User: The target is bacterial molybdenum cofactor biosynthesis protein MoaD: MPTFRIPTPLRPYSGGNSQVQVSGDTVGDALDDLTGRYPELRQHLYDGHQLRNFVNIYLNQEDIRYGEGVATTVEEDDTLMIVPSIAGG
The starting binder is a nanobody, numbered sequentially rather than by an antibody scheme: EVQLVESGGGLVQPGGSLRLSCAASGFTFEDYYMSWVRQAPGKGLEWIGEIFEGGFLAYNPSLKSLVTISRDNSKNTLYLQMNSLRAEDTATYYCTARDQYGFGPYSIPDYWGQGTTVTVSS

The two are predicted to dock like this:
Amino acid sequence: MPTFRIPTPLRPYSGGNSQVQVSGDTVGDALDDLTGRYPELRQHLYDGHQLRNFVNIYLNQEDIRYGEGVATTVEEDDTLMIVPSIAGG
Amino acid sequence: EVQLVESGGGLVQPGGSLRLSCAASGFTFEDYYMSWVRQAPGKGLEWIGEIFEGGFLAYNPSLKSLVTISRDNSKNTLYLQMNSLRAEDTATYYCTARDQYGFGPYSIPDYWGQGTTVTVSS
Repeated sequence: MPTFRIPTPLRPYSGGNSQVQVSGDTVGDALDDLTGRYPELRQHLYDGHQLRNFVNIYLNQEDIRYGEGVATTVEEDDTLMIVPSIAGG
Repeated sequence: EVQLVESGGGLVQPGGSLRLSCAASGFTFEDYYMSWVRQAPGKGLEWIGEIFEGGFLAYNPSLKSLVTISRDNSKNTLYLQMNSLRAEDTATYYCTARDQYGFGPYSIPDYWGQGTTVTVSS
């Protein structure tokens, strides 16, 4: 099962867990599983139906926005990391 | 007083390797996400990568095959290993730190080093 790593400030909204195992074939499916089990996370990650523009998802060290976004395929042992973006200006 | 001091820059031949260091002081090193950013002459800032809590890494995909980021918490030091260097890697390389406890549209690192200059030239 792929695993989300939860950033420190959001852990109160994931039951105190730093990691949450999820199911799904894509990043979008994995996010749906995560926010379905922890609805309080959704409001921190999403603006309506879209991820907030400062929320980055890294799949195996690479930002999914450089790939297929939420349609990006997720493998069984993948790690997904949620972090706020760092803007260069 | 917070300080980030980069070192290890210099002149290197194409195809060469270089290891940059960033010595940090004045803050709890483990509480910050640490990153490397570079700026080529006359160009904008280019993010290289970032190391998070637990040693997790994120890289600029165009640079991932050329660089390795690591940190040594016992020495409060961030490292950038660069291999197979090209003339286009000529830049000033900056170390940055941002607080891991913030989550929001805050986008500028809290602390920046002065930078160390790498010149790739024959």
Where does it sit?

Model: Binder CDR2 lies against target strand residues R5, Y58, M81 and V83 and reaches target R11 and Q61. CDR3 covers a hydrophobic patch around target P9, F54 and P84 and follows the target's tail through I86 and A87. All structures and binding effects here are computed predictions, not measurements.

User: The starting design is our baseline. Binder I108, in CDR3, only grazes target A87. True or false: I108F weakens binding.

Model: True, predicted binding is weaker. The candidate cannot be placed reliably on the target, so there are no contacts to explain why.

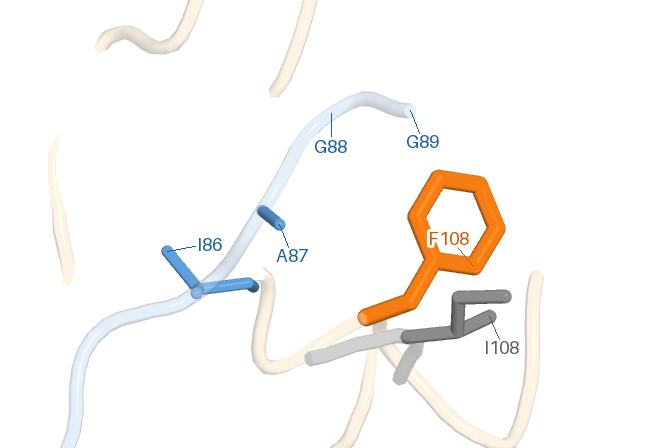
I108F overlaid on the baseline pose, with the old side chain gray, the new one orange and target I86, A87, G88 and G89 blue. Each close-up shows one of several predicted models, with close polar atoms joined by dashes; some don't hold up in repeat predictions, and the text doesn't count them.

User: In CDR2, binder F52 rests on target M81 and V83, and binder L57 on target Q61. In CDR3, G104 skims target F54 and P84, while S107 shares a backbone hydrogen bond with target A87. Is the F52R, L57Q, G104N, S107I candidate a better binder than the baseline?

Model: No, it is predicted to be poorer, and its placement is uncertain. Arginine may suit the hydrophobic target pair badly, but any of the four edits could be responsible.

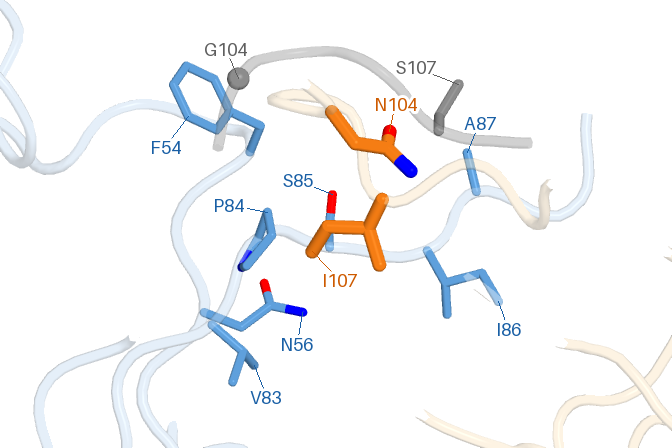
S107I and G104N overlaid on the baseline pose, near target F54, P84 and A87.

User: Binder E30, in CDR1, has no steady contact. In CDR3, Q100 hydrogen-bonds to target T8, P105 leans on target F54, and S107 pairs with target A87. Do E30S, Q100K, P105Y and S107A make the binder stick better?

Model: No, they make predicted binding worse. No dependable pose emerges. Replacing proline might loosen CDR3, and lysine might lose the bond to target T8, though neither effect is isolated.

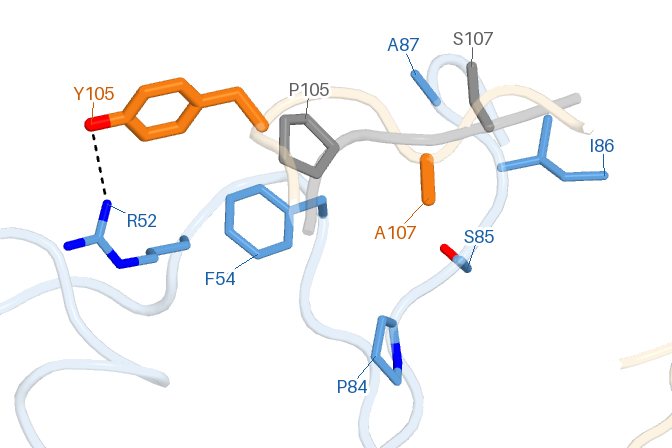
S107A and P105Y near target F54, P84 and A87.

User: Binder E53, in CDR2, hydrogen-bonds to target T8 and forms a salt bridge with target R11. Comment on whether E53F favours or disfavours binding.

Model: It disfavours binding in the prediction. The new arrangement is unresolved, but a phenyl ring can make neither polar interaction, which is the likely cost.

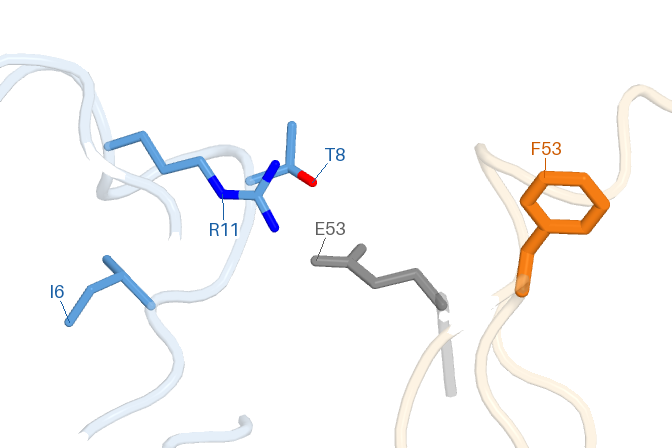
E53F overlaid on the baseline pose, near target I6, T8 and R11.

User: Binder F56, in CDR2, lies across target R5, T79 and M81, and binder G104 brushes target F54 and P84. Say we introduce F56L and G104Y. Gain, loss, or no real change?

Model: A predicted loss, with no trustworthy pose. Leucine may cover the strands less fully, or tyrosine may disturb a turn that relies on glycine's flexibility.

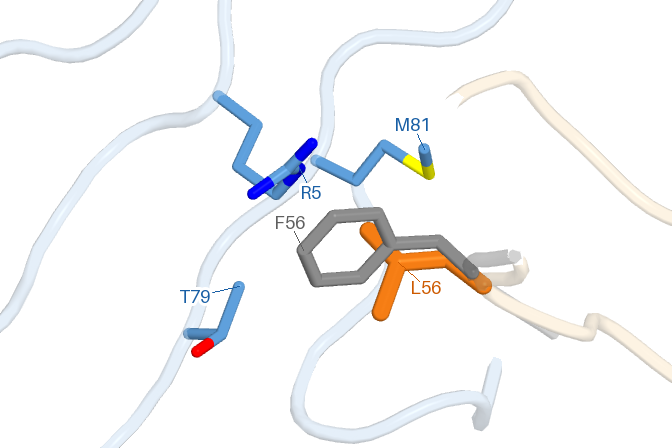
F56L beside target R5, T79 and M81.

User: Binder S35, in CDR1, just reaches target I86. Would S35R, combined with F56L at the contact with target R5, T79 and M81, be preferred over the baseline?

Model: No, the baseline is expected to bind better. The candidate's contacts are uncertain, though arginine could be too bulky for serine's place. Both candidates with F56L fall short, which casts suspicion on that edit without isolating it.

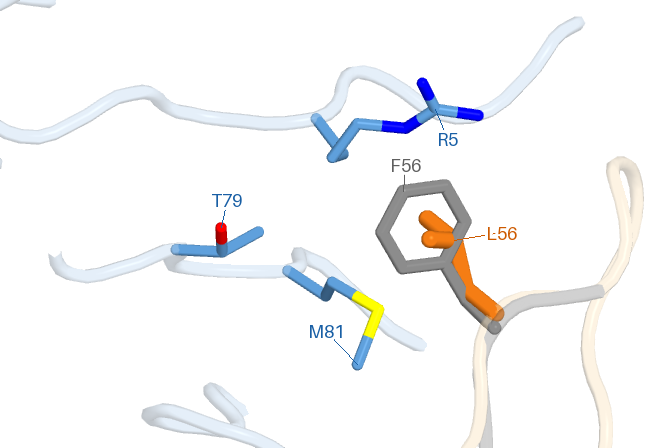
F56L with target R5, T79 and M81.

User: Binder F56 covers those same strand residues, and binder P105 meets target F54. True or false: F56P with P105Y makes a weaker binder.

Model: True, it is modelled as weaker, without a clear docking position. Proline removes the aromatic surface and restricts the CDR2 backbone, while CDR3 loses a restraint, so either loop could change shape.

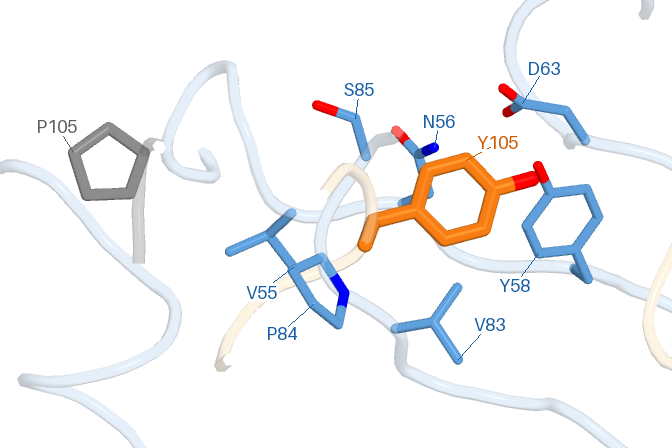
P105Y overlaid on the baseline pose, near target V55, N56, Y58 and P84.

User: Binder S35 lightly contacts target I86, and binder F52 sits on target M81 and V83. Is the S35D, F52L candidate a better binder than the baseline?

Model: No, it is a poorer one by prediction, and its geometry is unsettled. Aspartate may bring charge into a nonpolar spot, and leucine may fill less space than the ring.

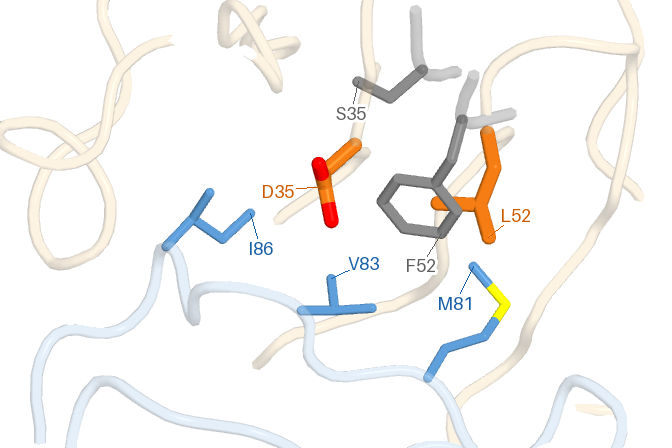
F52L and S35D near target M81, V83 and I86.

User: In CDR3, binder F103 nestles among target P7, P9, L10, F54, V55, I82, V83 and P84. Binder Y101 touches target T8, binder G104 skims target F54 and P84, and binder F52 covers target M81 and V83. Do F52I, Y101I, F103L and G104F improve the grip?

Model: No, computed binding gets worse. No reliable complex is available to inspect. Shrinking a side chain as enclosed as binder F103 plausibly leaves a gap, but three other edits cloud that reading.

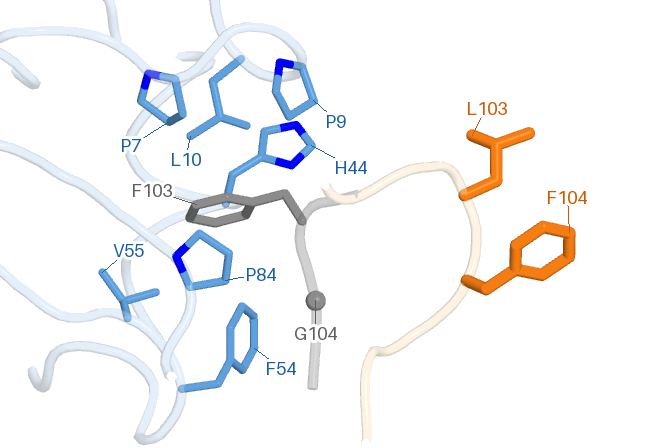
F103L and G104F overlaid on the baseline pose, near target P7, P9, L10, F54 and P84.

User: Binder Y59, in CDR2, lies against target Q61, and their backbones hydrogen-bond. Comment on whether Y59H, with F52Y at the contact with target M81 and V83, favours or disfavours binding.

Model: The pair is predicted to disfavour it and leaves the pose in doubt. Even an added hydroxyl may be unwelcome on that hydrophobic surface, although the histidine could equally be the cause.

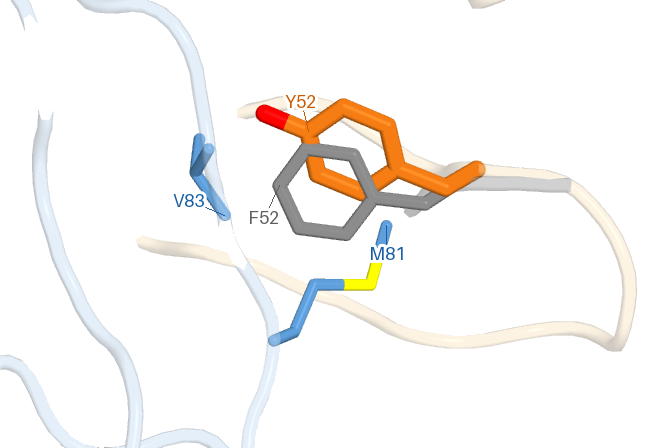
F52Y beside target M81 and V83.

User: Binder E53 engages target T8 and R11, while G102 in CDR3 grazes target P9 and P84. Suppose we make E53D and G102L. Gain, loss, or no real change?

Model: A predicted gain, and both edits enter the baseline. Binder D53 gives up the bond to target T8 but keeps the salt bridge to target R11, adding a salt bridge and a backbone hydrogen bond to target R5. Binder L102 still only grazes the two prolines. The shorter acid probably suits the two arginines, which also fits the setback with uncharged phenylalanine, but leucine's share cannot be separated.

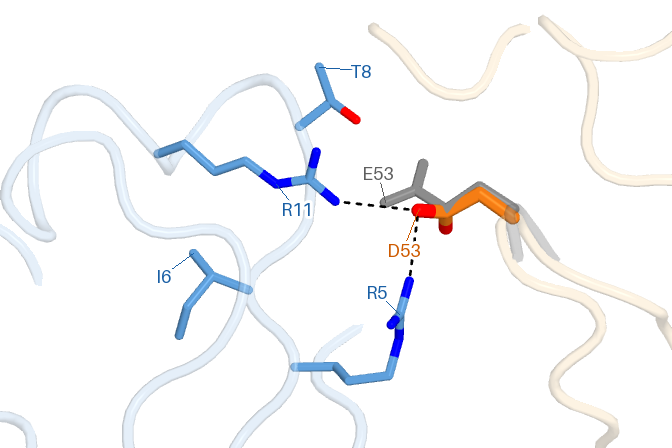
E53D with target R5, I6, T8 and R11.

User: In this baseline, binder E30 and I108 lack steady contacts, binder L102 skims target P9 and P84, and Y106 in CDR3 rests on target G89. Would a candidate with E30S, L102Y, Y106H and I108F be preferred?

Model: Yes, it is predicted to bind better, and all four edits carry forward. Binder F108 now presses against target A87, and binder F103 additionally reaches target L45. Binder H106 leaves target G89 and only brushes target A87, binder Y102 still skims the prolines, and binder S30 has no steady partner.

The added packing may explain the gain. Yet I108F alone hurts the starting design, so its effect may depend on the surrounding residues, or the other edits may outweigh it.

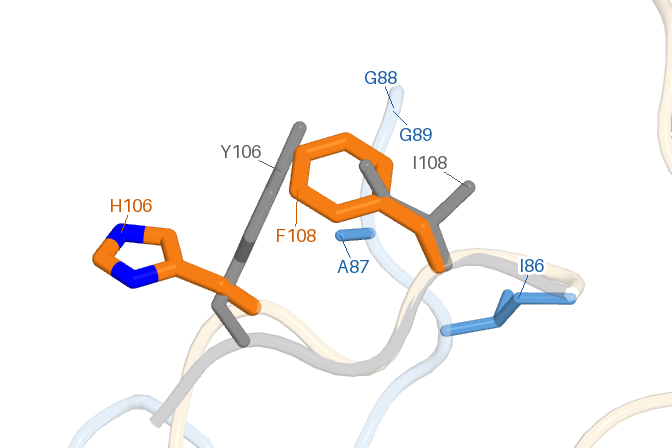
I108F and Y106H beside target I86, A87, G88 and G89.

User: Binder Y101 contacts target T8. True or false: Y101M makes a weaker binder.

Model: False, predicted binding is stronger, and Y101M joins the baseline. Methionine touches both target T8 and P9. Its flexible, nonpolar chain probably follows this helical surface more closely than a rigid ring does.

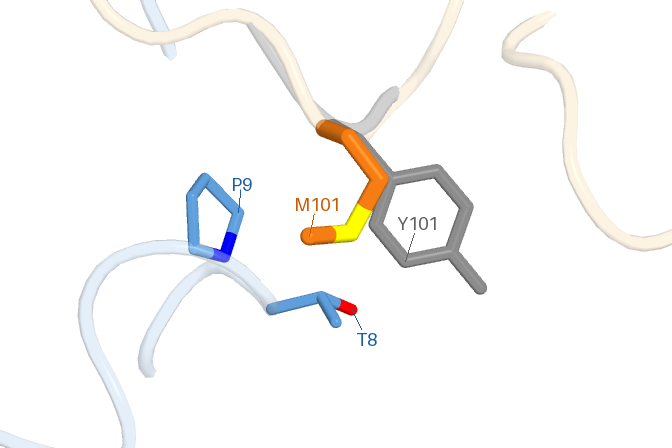
Y101M beside target T8 and P9.

User: In CDR1, binder Y33 rests on target V83 and binder S35 grazes target I86. A58 in CDR2 meets target Y58. R98 in CDR3 hydrogen-bonds to the backbone of target P84 and S85 and lies along target I86. Is the Y33F, S35A, A58L, R98L candidate a better binder than the baseline?

Model: No, it is predicted to be far poorer, with no credible placement. Leucine cannot replace arginine's hydrogen bonds, and enlarging binder A58 may crowd target Y58. The individual costs are unknown.

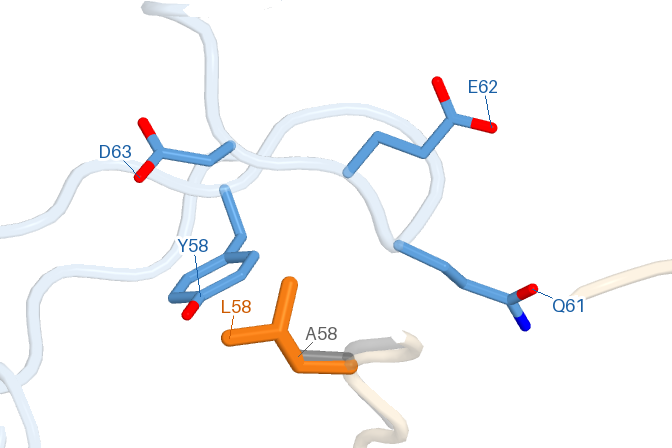
A58L overlaid on the baseline pose, near target Y58, Q61, E62 and D63.

User: Binder Y59 pairs with target Q61, and binder R98 holds target P84, S85 and I86. Do Y59I and R98F make the binder stick better?

Model: No, they make modelled binding far worse. Binder F98 still touches target I86 but lacks the hydrogen bonds, and binder I59 has no steady contact. Elsewhere, binder W47 loses target Y58, binder D53 loses its salt bridge to target R5, and binder K64 loses its bond to the backbone of target N60.

Binder W47, E50 and F56 gain packing against target A87, I86 and Q61, respectively. This suggests a shifted interface where new packing fails to repay the lost polar bonds, though either edit could drive it.

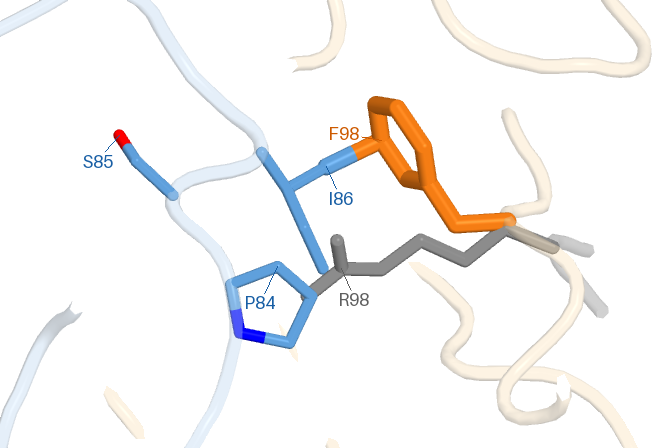
R98F beside target P84, S85 and I86.

User: Binder F52 still covers target M81 and V83. Comment on whether F52E favours or disfavours binding.

Model: It strongly disfavours predicted binding. Binder E52 forms a salt bridge with target R5 and still touches target M81, but loses target V83. Binder D53 loses its backbone bond to target R5 and its bridge to target R11, and binder R98 loses its bond to target S85. The new acid probably covers the hydrophobic surface poorly and competes with its acidic neighbour.

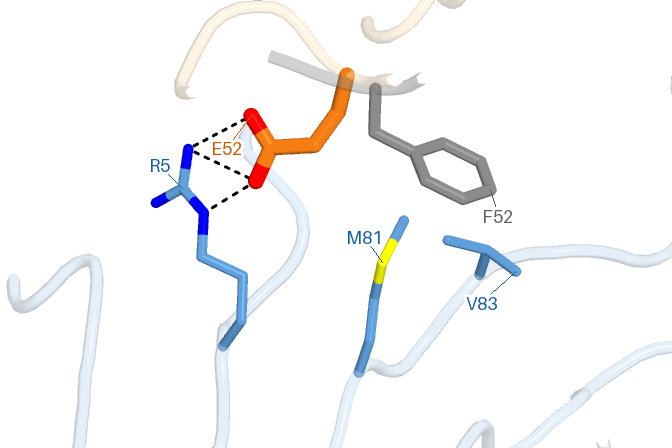
F52E with target R5, M81 and V83.

User: Which design is best overall?

Model: The baseline carrying E30S, E53D, Y101M, G102Y, Y106H and I108F. It is predicted to bind far better than the starting design, with moderate confidence in its interface.
Its sequence is: EVQLVESGGGLVQPGGSLRLSCAASGFTFSDYYMSWVRQAPGKGLEWIGEIFDGGFLAYNPSLKSLVTISRDNSKNTLYLQMNSLRAEDTATYYCTARDQMYFGPHSFPDYWGQGTTVTVSS

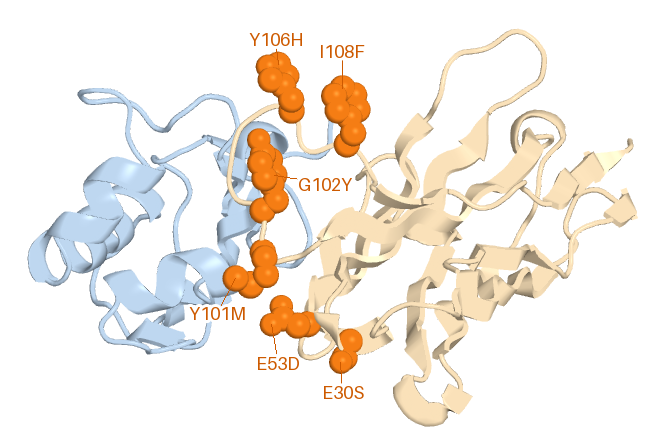
The whole complex, with the target pale blue, the binder pale orange and side chains that differ from the start as orange spheres.

User: What does this target want from a binder?

Model: The predictions favour a hydrophobic centre held by well-placed polar bonds. The centre uses phenylalanine at binder 52 against target M81 and V83, at binder 56 across the strands, and at binder 103 in the pocket around target L10 and F54. Of these, only position 52 is tested alone. Flexible methionine at binder 101 suits target T8 and P9, while phenylalanine at binder 108 appears in an improvement only alongside other edits.

For polar bonds, they favour a short acid at binder 53 for target R5 and R11, and arginine at binder 98 for the backbone of target P84 and S85. The best design also keeps the backbone pairing of binder Y59 and S107 with target Q61 and A87, and the salt bridge from framework K64 to target E62.

They argue against an acid at binder 52 or a nonpolar ring at binder 53. On the less direct evidence of combined edits, they also discourage shrinking the central phenylalanines or replacing binder R98, G104 or P105.